# Fitting a nanobody to a STAS/SEC14 domain protein

The surface this nanobody covers is a patchwork of helices, strands and loops, where leucines and aromatic rings lie among polar side chains. It belongs to a STAS/SEC14 domain-containing protein from Hymenobacter, and the sequence may represent just one domain.

Target: MPFSALRIYFDNPAGRVLEHPDGYVVILYHPGARVLFELQAFLQHTGQLLHRRGWHKLLSDHRAMTPFSAEERAWILDYWLTRQTEGGTAIVGAGVYPPAHLAQLPAAHLDQPAHLPGITYRFFATPEAAAAWLAQYA

Starting nanobody: QVQLVEYGGGSVQAGGYLRLSCVASGSTLFIAAMGWYRQAPGKERELVASINNDGSTDYADSVKGRFTISRDNAKNTVYLQMNSLKPEDTAVYYCAAWFVFVGLYAYWGQGTQVTVSS

All structures and outcomes here are computed, not measured. Residues are numbered sequentially along each chain, without an antibody numbering scheme.

The binder's three variable loops do most of the touching. At the start, CDR1 lies against the target's L77, W80 and L81, CDR2 lies near its P106 and H115, and CDR3 reaches across from its R73 to its F123. Each trial edits the running best and is compared with it.

## 1. L104P

With L104P in CDR3, the modelled interface improves. Proline touches the same target residues as leucine did: Y97, H101, L102, L105 and F123. Its ring restricts the backbone, so it may steady the loop while still supplying a nonpolar surface. Elsewhere, binder S50 gains a hydrogen bond to target H109, and binder Y105 gains one to target H101. The edit is carried forward.

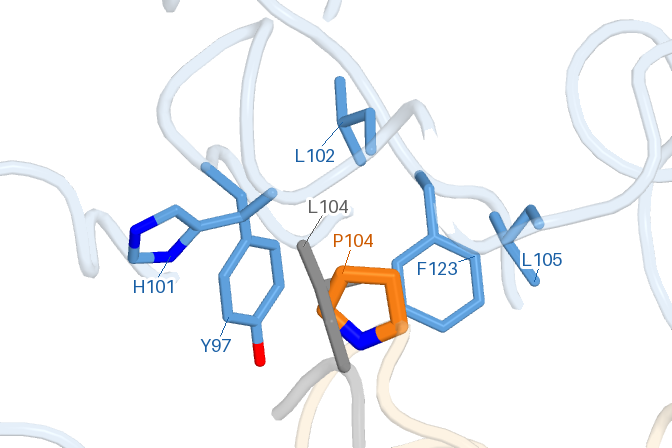
L104P near target Y97, H101, L102, L105 and F123, with the old side chain gray, the new one orange and target residues blue. Here and below, any dashes link polar atoms that lie close in one sampled model; some don't hold up in repeat predictions, and the text doesn't count them.

## 2. V100K and P104S

V100K and P104S, both in CDR3, make the modelled interface deteriorate sharply. Valine had rested against target L116 and Y121, and proline in the patch around target Y97. The variant has no reliable predicted pose, so its contacts cannot be read. A charge and a hydroxyl plausibly suit these greasy sites poorly, but either edit could be responsible. Both are dropped.

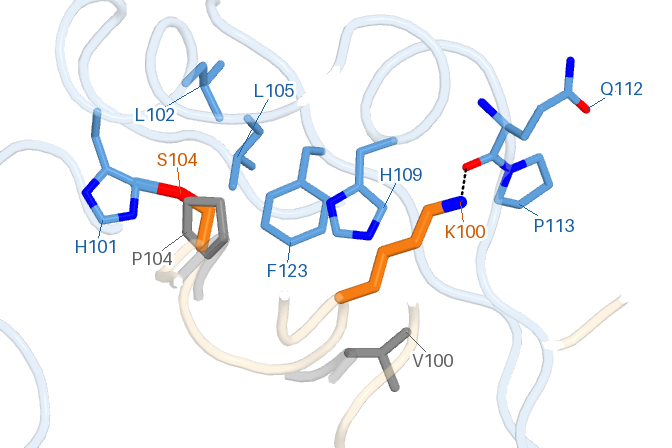
V100K and P104S, shown with target H101, L102, L105, H109 and F123.

## 3. F30L and S56I

Pairing F30L in CDR1 with S56I in CDR2 improves the modelled interface. Leucine keeps target L77 and L81 but gives up phenylalanine's reach to W80, L116 and I119. Isoleucine, like serine, only grazes target H109. Binder S27 now meets target L77, and binder D54 hydrogen bonds to target H115. The loops may settle more favorably, though the contacts do not show which edit helps. Both join the running best.

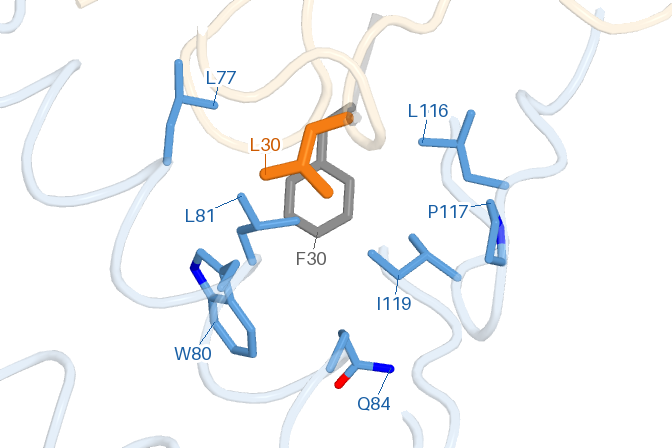
F30L beside target L77, W80, L81, L116 and I119.

## 4. Y105E

Y105E in CDR3 leaves the modelled interface essentially unchanged. Tyrosine's hydrogen bond to target H101 disappears, while contact with target Q104 remains. The backbones of binder E105 and V102 now bond to target R73, and binder Y107 loses its own bond to that arginine. These exchanges may simply cancel. The edit is not kept.

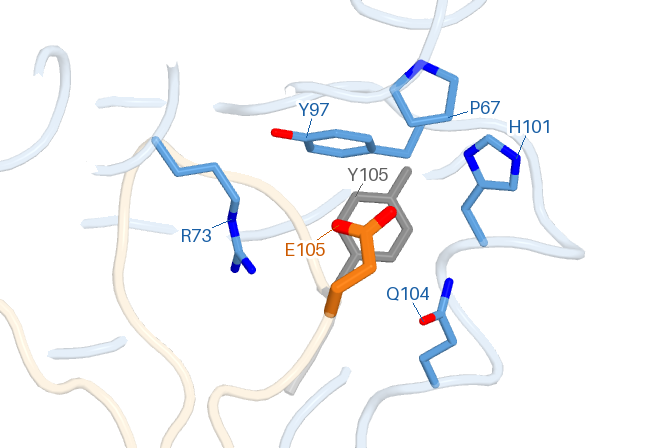
Y105E with target R73, Y97, H101 and Q104.

## 5. G103W and P104L

When CDR3 takes G103W and P104L together, the modelled interface deteriorates. Glycine's backbone hydrogen bond to target Y97 gives way to tryptophan contacts with target L105, A114 and F123. The restored leucine touches target Y97, H101 and L105, but misses L102 and F123. Undoing the helpful proline probably costs something, and the neighboring bulk may add to it. Neither edit stays.

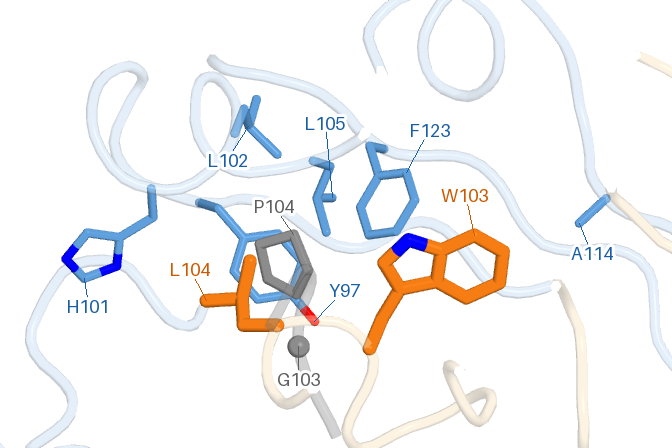
G103W and P104L among target Y97, H101, L102, L105, A114 and F123.

## 6. I51V, D54E and Y107F

I51V and D54E in CDR2, with Y107F in CDR3, hold the modelled interface about level. Position 51 still only brushes target H109, and glutamate preserves aspartate's hydrogen bond to target H115. Phenylalanine, lacking a hydroxyl, loses the bond to target R73 but stays against it and adds target L77. These conservative swaps seem tolerated, and the running best stands.

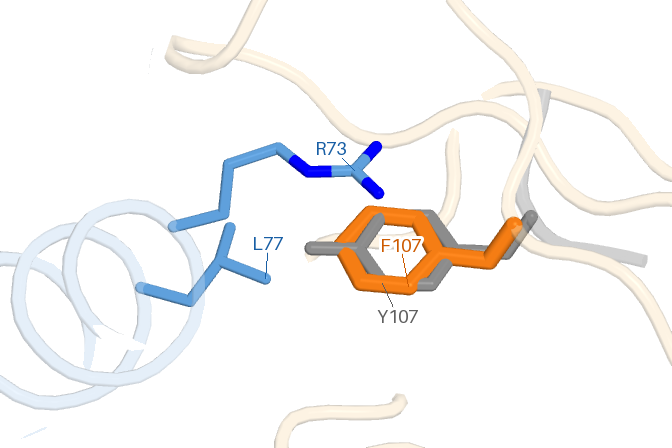
Y107F next to target R73 and L77.

## 7. V102W and Y105N

The CDR3 edits V102W and Y105N cause the modelled interface to deteriorate. Tryptophan keeps target R73 and L77 and bonds to the R73 backbone, but loses valine's contact with I76. Asparagine hydrogen bonds to target Q104 instead of H101. Since tyrosine was replaceable in trial 4, a poor fit of the large ring against the helix is a reasonable, unproven explanation. Both are discarded.

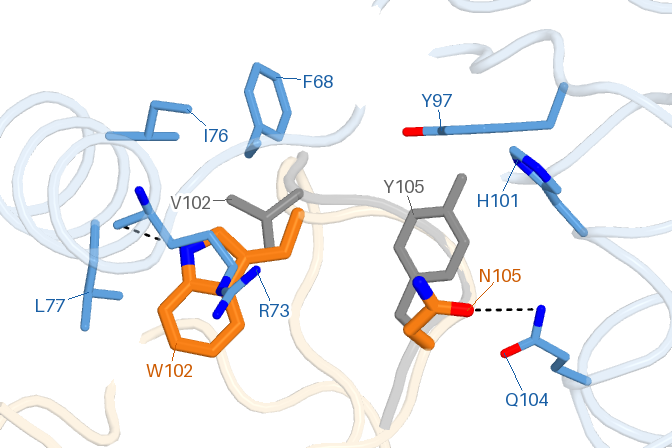
V102W and Y105N with target R73, I76, L77, H101 and Q104.

## 8. S27F and N52Q

With S27F in CDR1 and N52Q in CDR2, the modelled interface deteriorates. Phenylalanine makes less contact with target L77 than serine did, while glutamine stays against target H109 as asparagine had. Binder L29 and L30 both lose target L81, and L30 loses L77 too. That suggests CDR1 has shifted on the helix, despite a new contact between binder I31 and target L81. The pair is dropped.

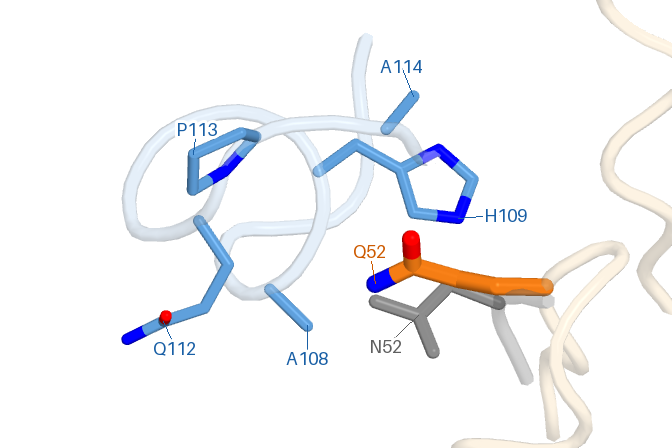
N52Q near target A108, H109 and Q112.

## 9. N53W and F101M

N53W in CDR2 plus F101M in CDR3 makes little difference to the modelled interface. Tryptophan retains asparagine's contact with target L116, adds P117 and bonds to the backbone of H115. Methionine meets the same target residues as phenylalanine: W80, I119 and Y121. A flexible nonpolar chain can apparently stand in for the ring. Neither edit is adopted.

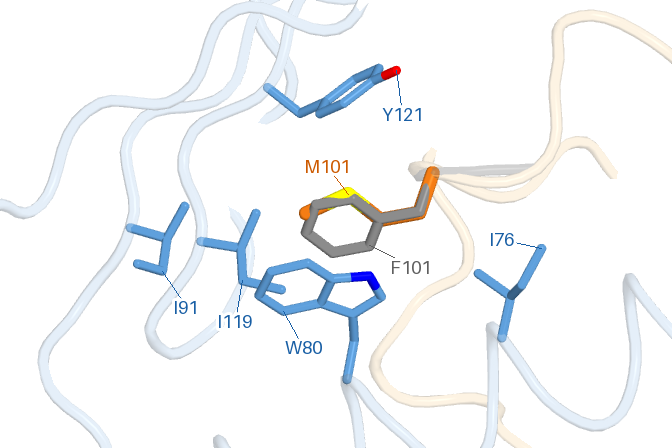
F101M against target W80, I119 and Y121.

## 10. F101L

After F101L alone, the modelled interface is again about the same. This CDR3 leucine keeps target W80 and Y121 but falls short of I119. The site seems to accept several hydrophobic shapes, with no need for an aromatic ring. Phenylalanine stays in the running best.

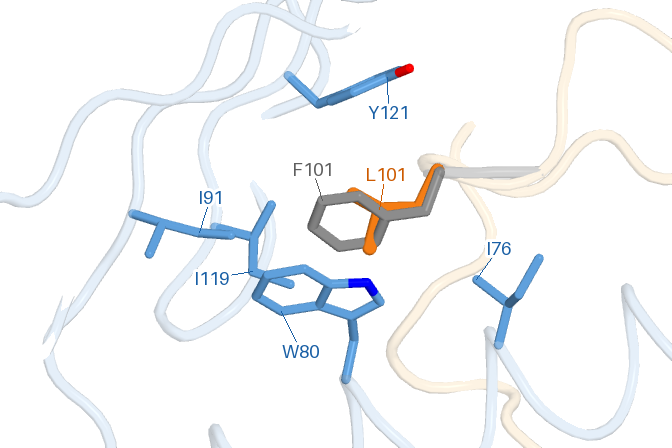
F101L with target W80, I119 and Y121.

## 11. G103Y

G103Y in CDR3 brings no clear change to the modelled interface. Glycine's backbone bond to target Y97 is replaced by tyrosine contacts with target Y97, L105 and F123, plus bonds to the target backbone at H101 and L105. Meanwhile binder P104 loses target L102 and F123, so tyrosine may largely be taking over its neighbor's job. Bulk at 103 alone therefore need not explain trial 5. Glycine is retained.

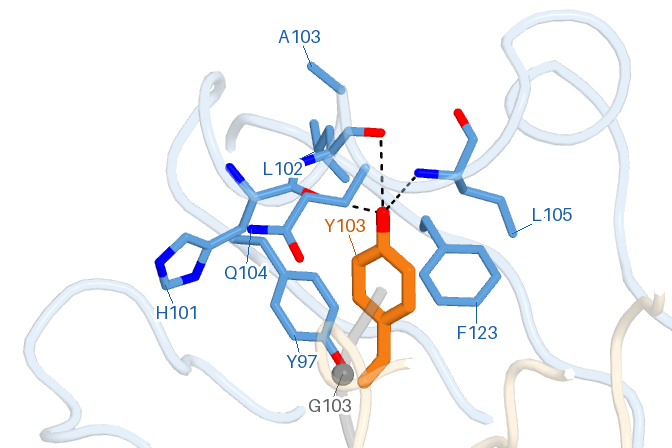
G103Y among target Y97, H101, L102, L105 and F123.

## 12. A33S and Y105L

Combining A33S in CDR1 with Y105L in CDR3 leaves the modelled interface roughly where it was. Serine adds a hydrogen bond to target H109, which alanine only touched. The new leucine loses tyrosine's bond to target H101 and merely skims target R73 and Q104. A gain may offset a loss, or neither may matter much. The edits are set aside.

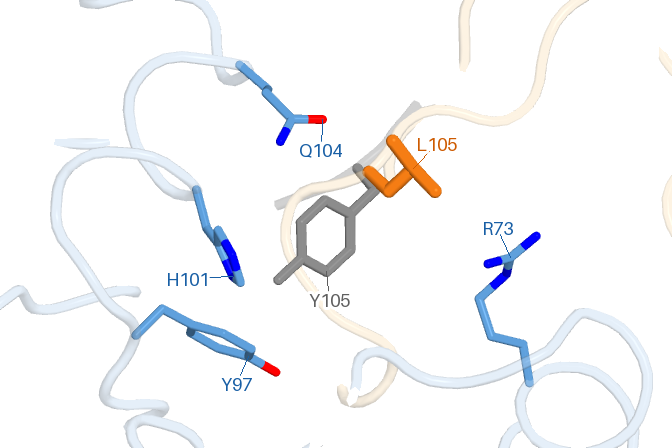
Y105L near target R73, H101 and Q104.

## 13. A33I, N53S and Y105E

With A33I in CDR1, N53S in CDR2 and Y105E in CDR3, the modelled interface improves. Isoleucine extends alanine's contact with target H109 to P106, plausibly filling spare room. Serine trades contact with target L116 for a bond to the H115 backbone, and binder N52 gains a bond to target Q112.

Glutamate again gives up target H101 and bonds to R73 through its backbone. It made no difference alone, which points to the other edits or to the combination. All three are carried forward.

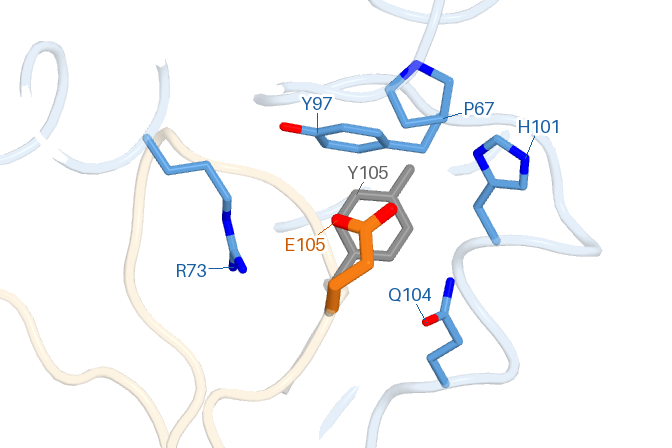
Y105E with target R73, Y97, H101 and Q104.

## 14. I31L, S50N and D54E

Under I31L in CDR1, with S50N and D54E in CDR2, the modelled interface deteriorates badly. Position 31, previously just grazing target L116, now meets target L81, while binder L29 and L30 lose their hold on that helix. Asparagine and glutamate still touch target H109 and H115 respectively, but both hydrogen bonds vanish, as does serine's contact with target P106. D54E was tolerated in trial 6, so suspicion leans toward the other edits. None is kept.

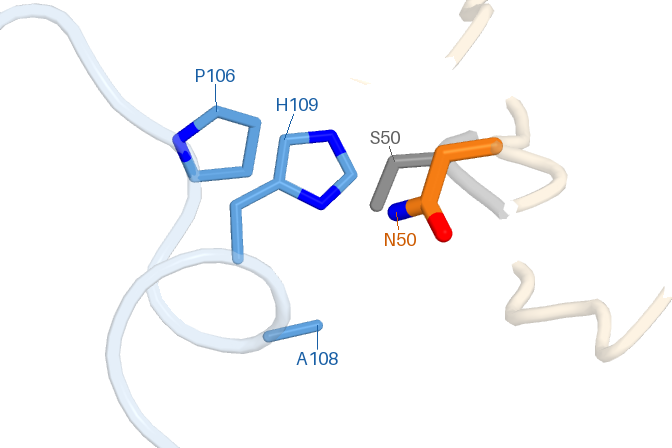
S50N beside target P106, A108 and H109.

## 15. A106P

The modelled interface hardly responds to A106P in CDR3. Alanine only brushes target R73, and proline only brushes target R73 and Q104. The position is probably too peripheral for the ring to contribute much. Alanine stays.

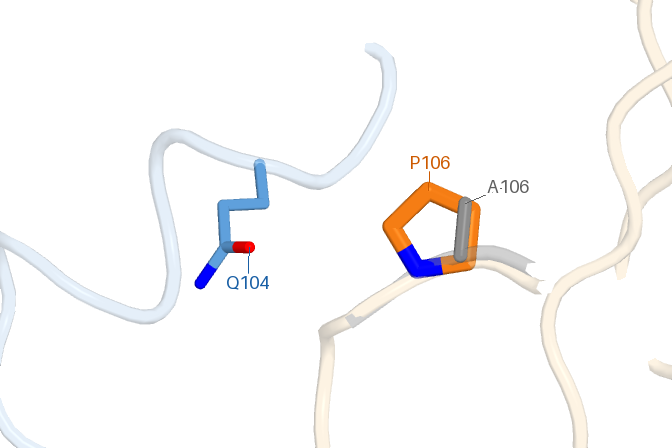
A106P near target Q104.

## 16. S53L and F99L

S53L in CDR2 and F99L in CDR3 together make the modelled interface deteriorate. Leucine at 53 touches target L116 but cannot reproduce serine's bond to the H115 backbone. Binder N52 and D54 also lose their bonds to target Q112 and H115. Position 99 still meets target L77, so the disrupted CDR2 network looks the likelier cause, though it is not isolated. Both edits are dropped.

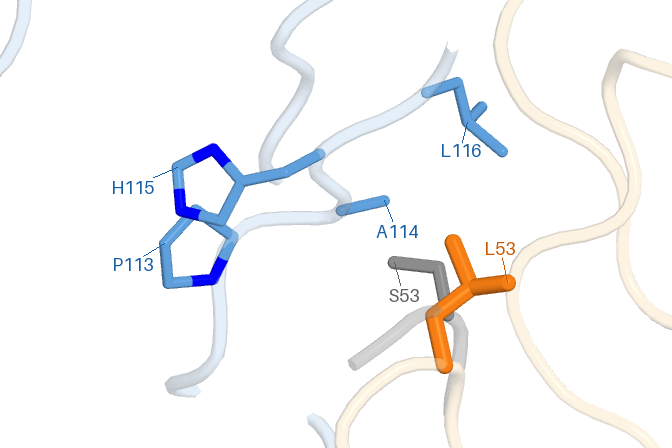
S53L with target P113, A114, H115 and L116.

## What this target wants

The best design overall comes from trial 13 and carries F30L, A33I, N53S, S56I, L104P and Y105E. Its modelled interface is confidently placed and greatly improved over the start.

Final nanobody: QVQLVEYGGGSVQAGGYLRLSCVASGSTLLIAIMGWYRQAPGKERELVASINSDGITDYADSVKGRFTISRDNAKNTVYLQMNSLKPEDTAVYYCAAWFVFVGPEAYWGQGTQVTVSS

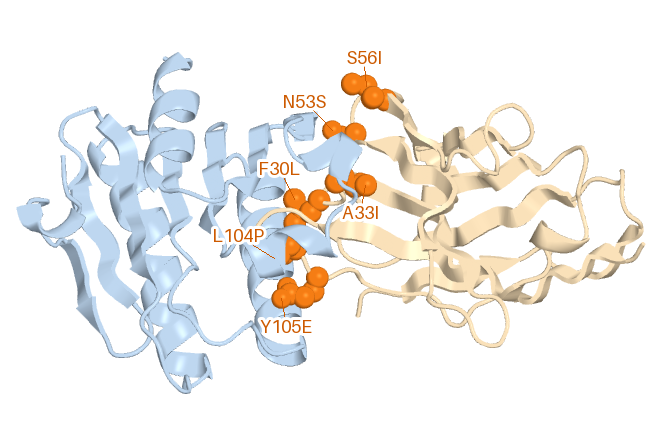
The whole final complex, with the target pale blue, the binder pale orange and side chains that differ from the start as orange spheres.

The predictions favor a nonpolar CDR3 core. Binder V100 covers target L116 and Y121, position 101 offers phenylalanine, methionine or leucine to target W80, and compact V102 fits against target I76 and L77. Proline at 104, facing target Y97, H101, L102 and L105, is the only improvement traced to a single edit. Binder positions 105 to 107 appear more forgiving.

Around that core, the models favor CDR1 leucines at 29 and 30 against the target's L77 and L81 helix, and isoleucine at 33 against target P106 and H109. In CDR2 they favor short polar side chains, with S50, N52, S53 and D54 bonding to target H109, Q112 and H115.

The predictions argue against making positions 100 and 104 polar together, dislodging CDR1 from its helix, or stripping CDR2 of its hydrogen bonds. They also give no reason to add large rings at 27, 102 or 103, although most of these warnings rest on combined edits.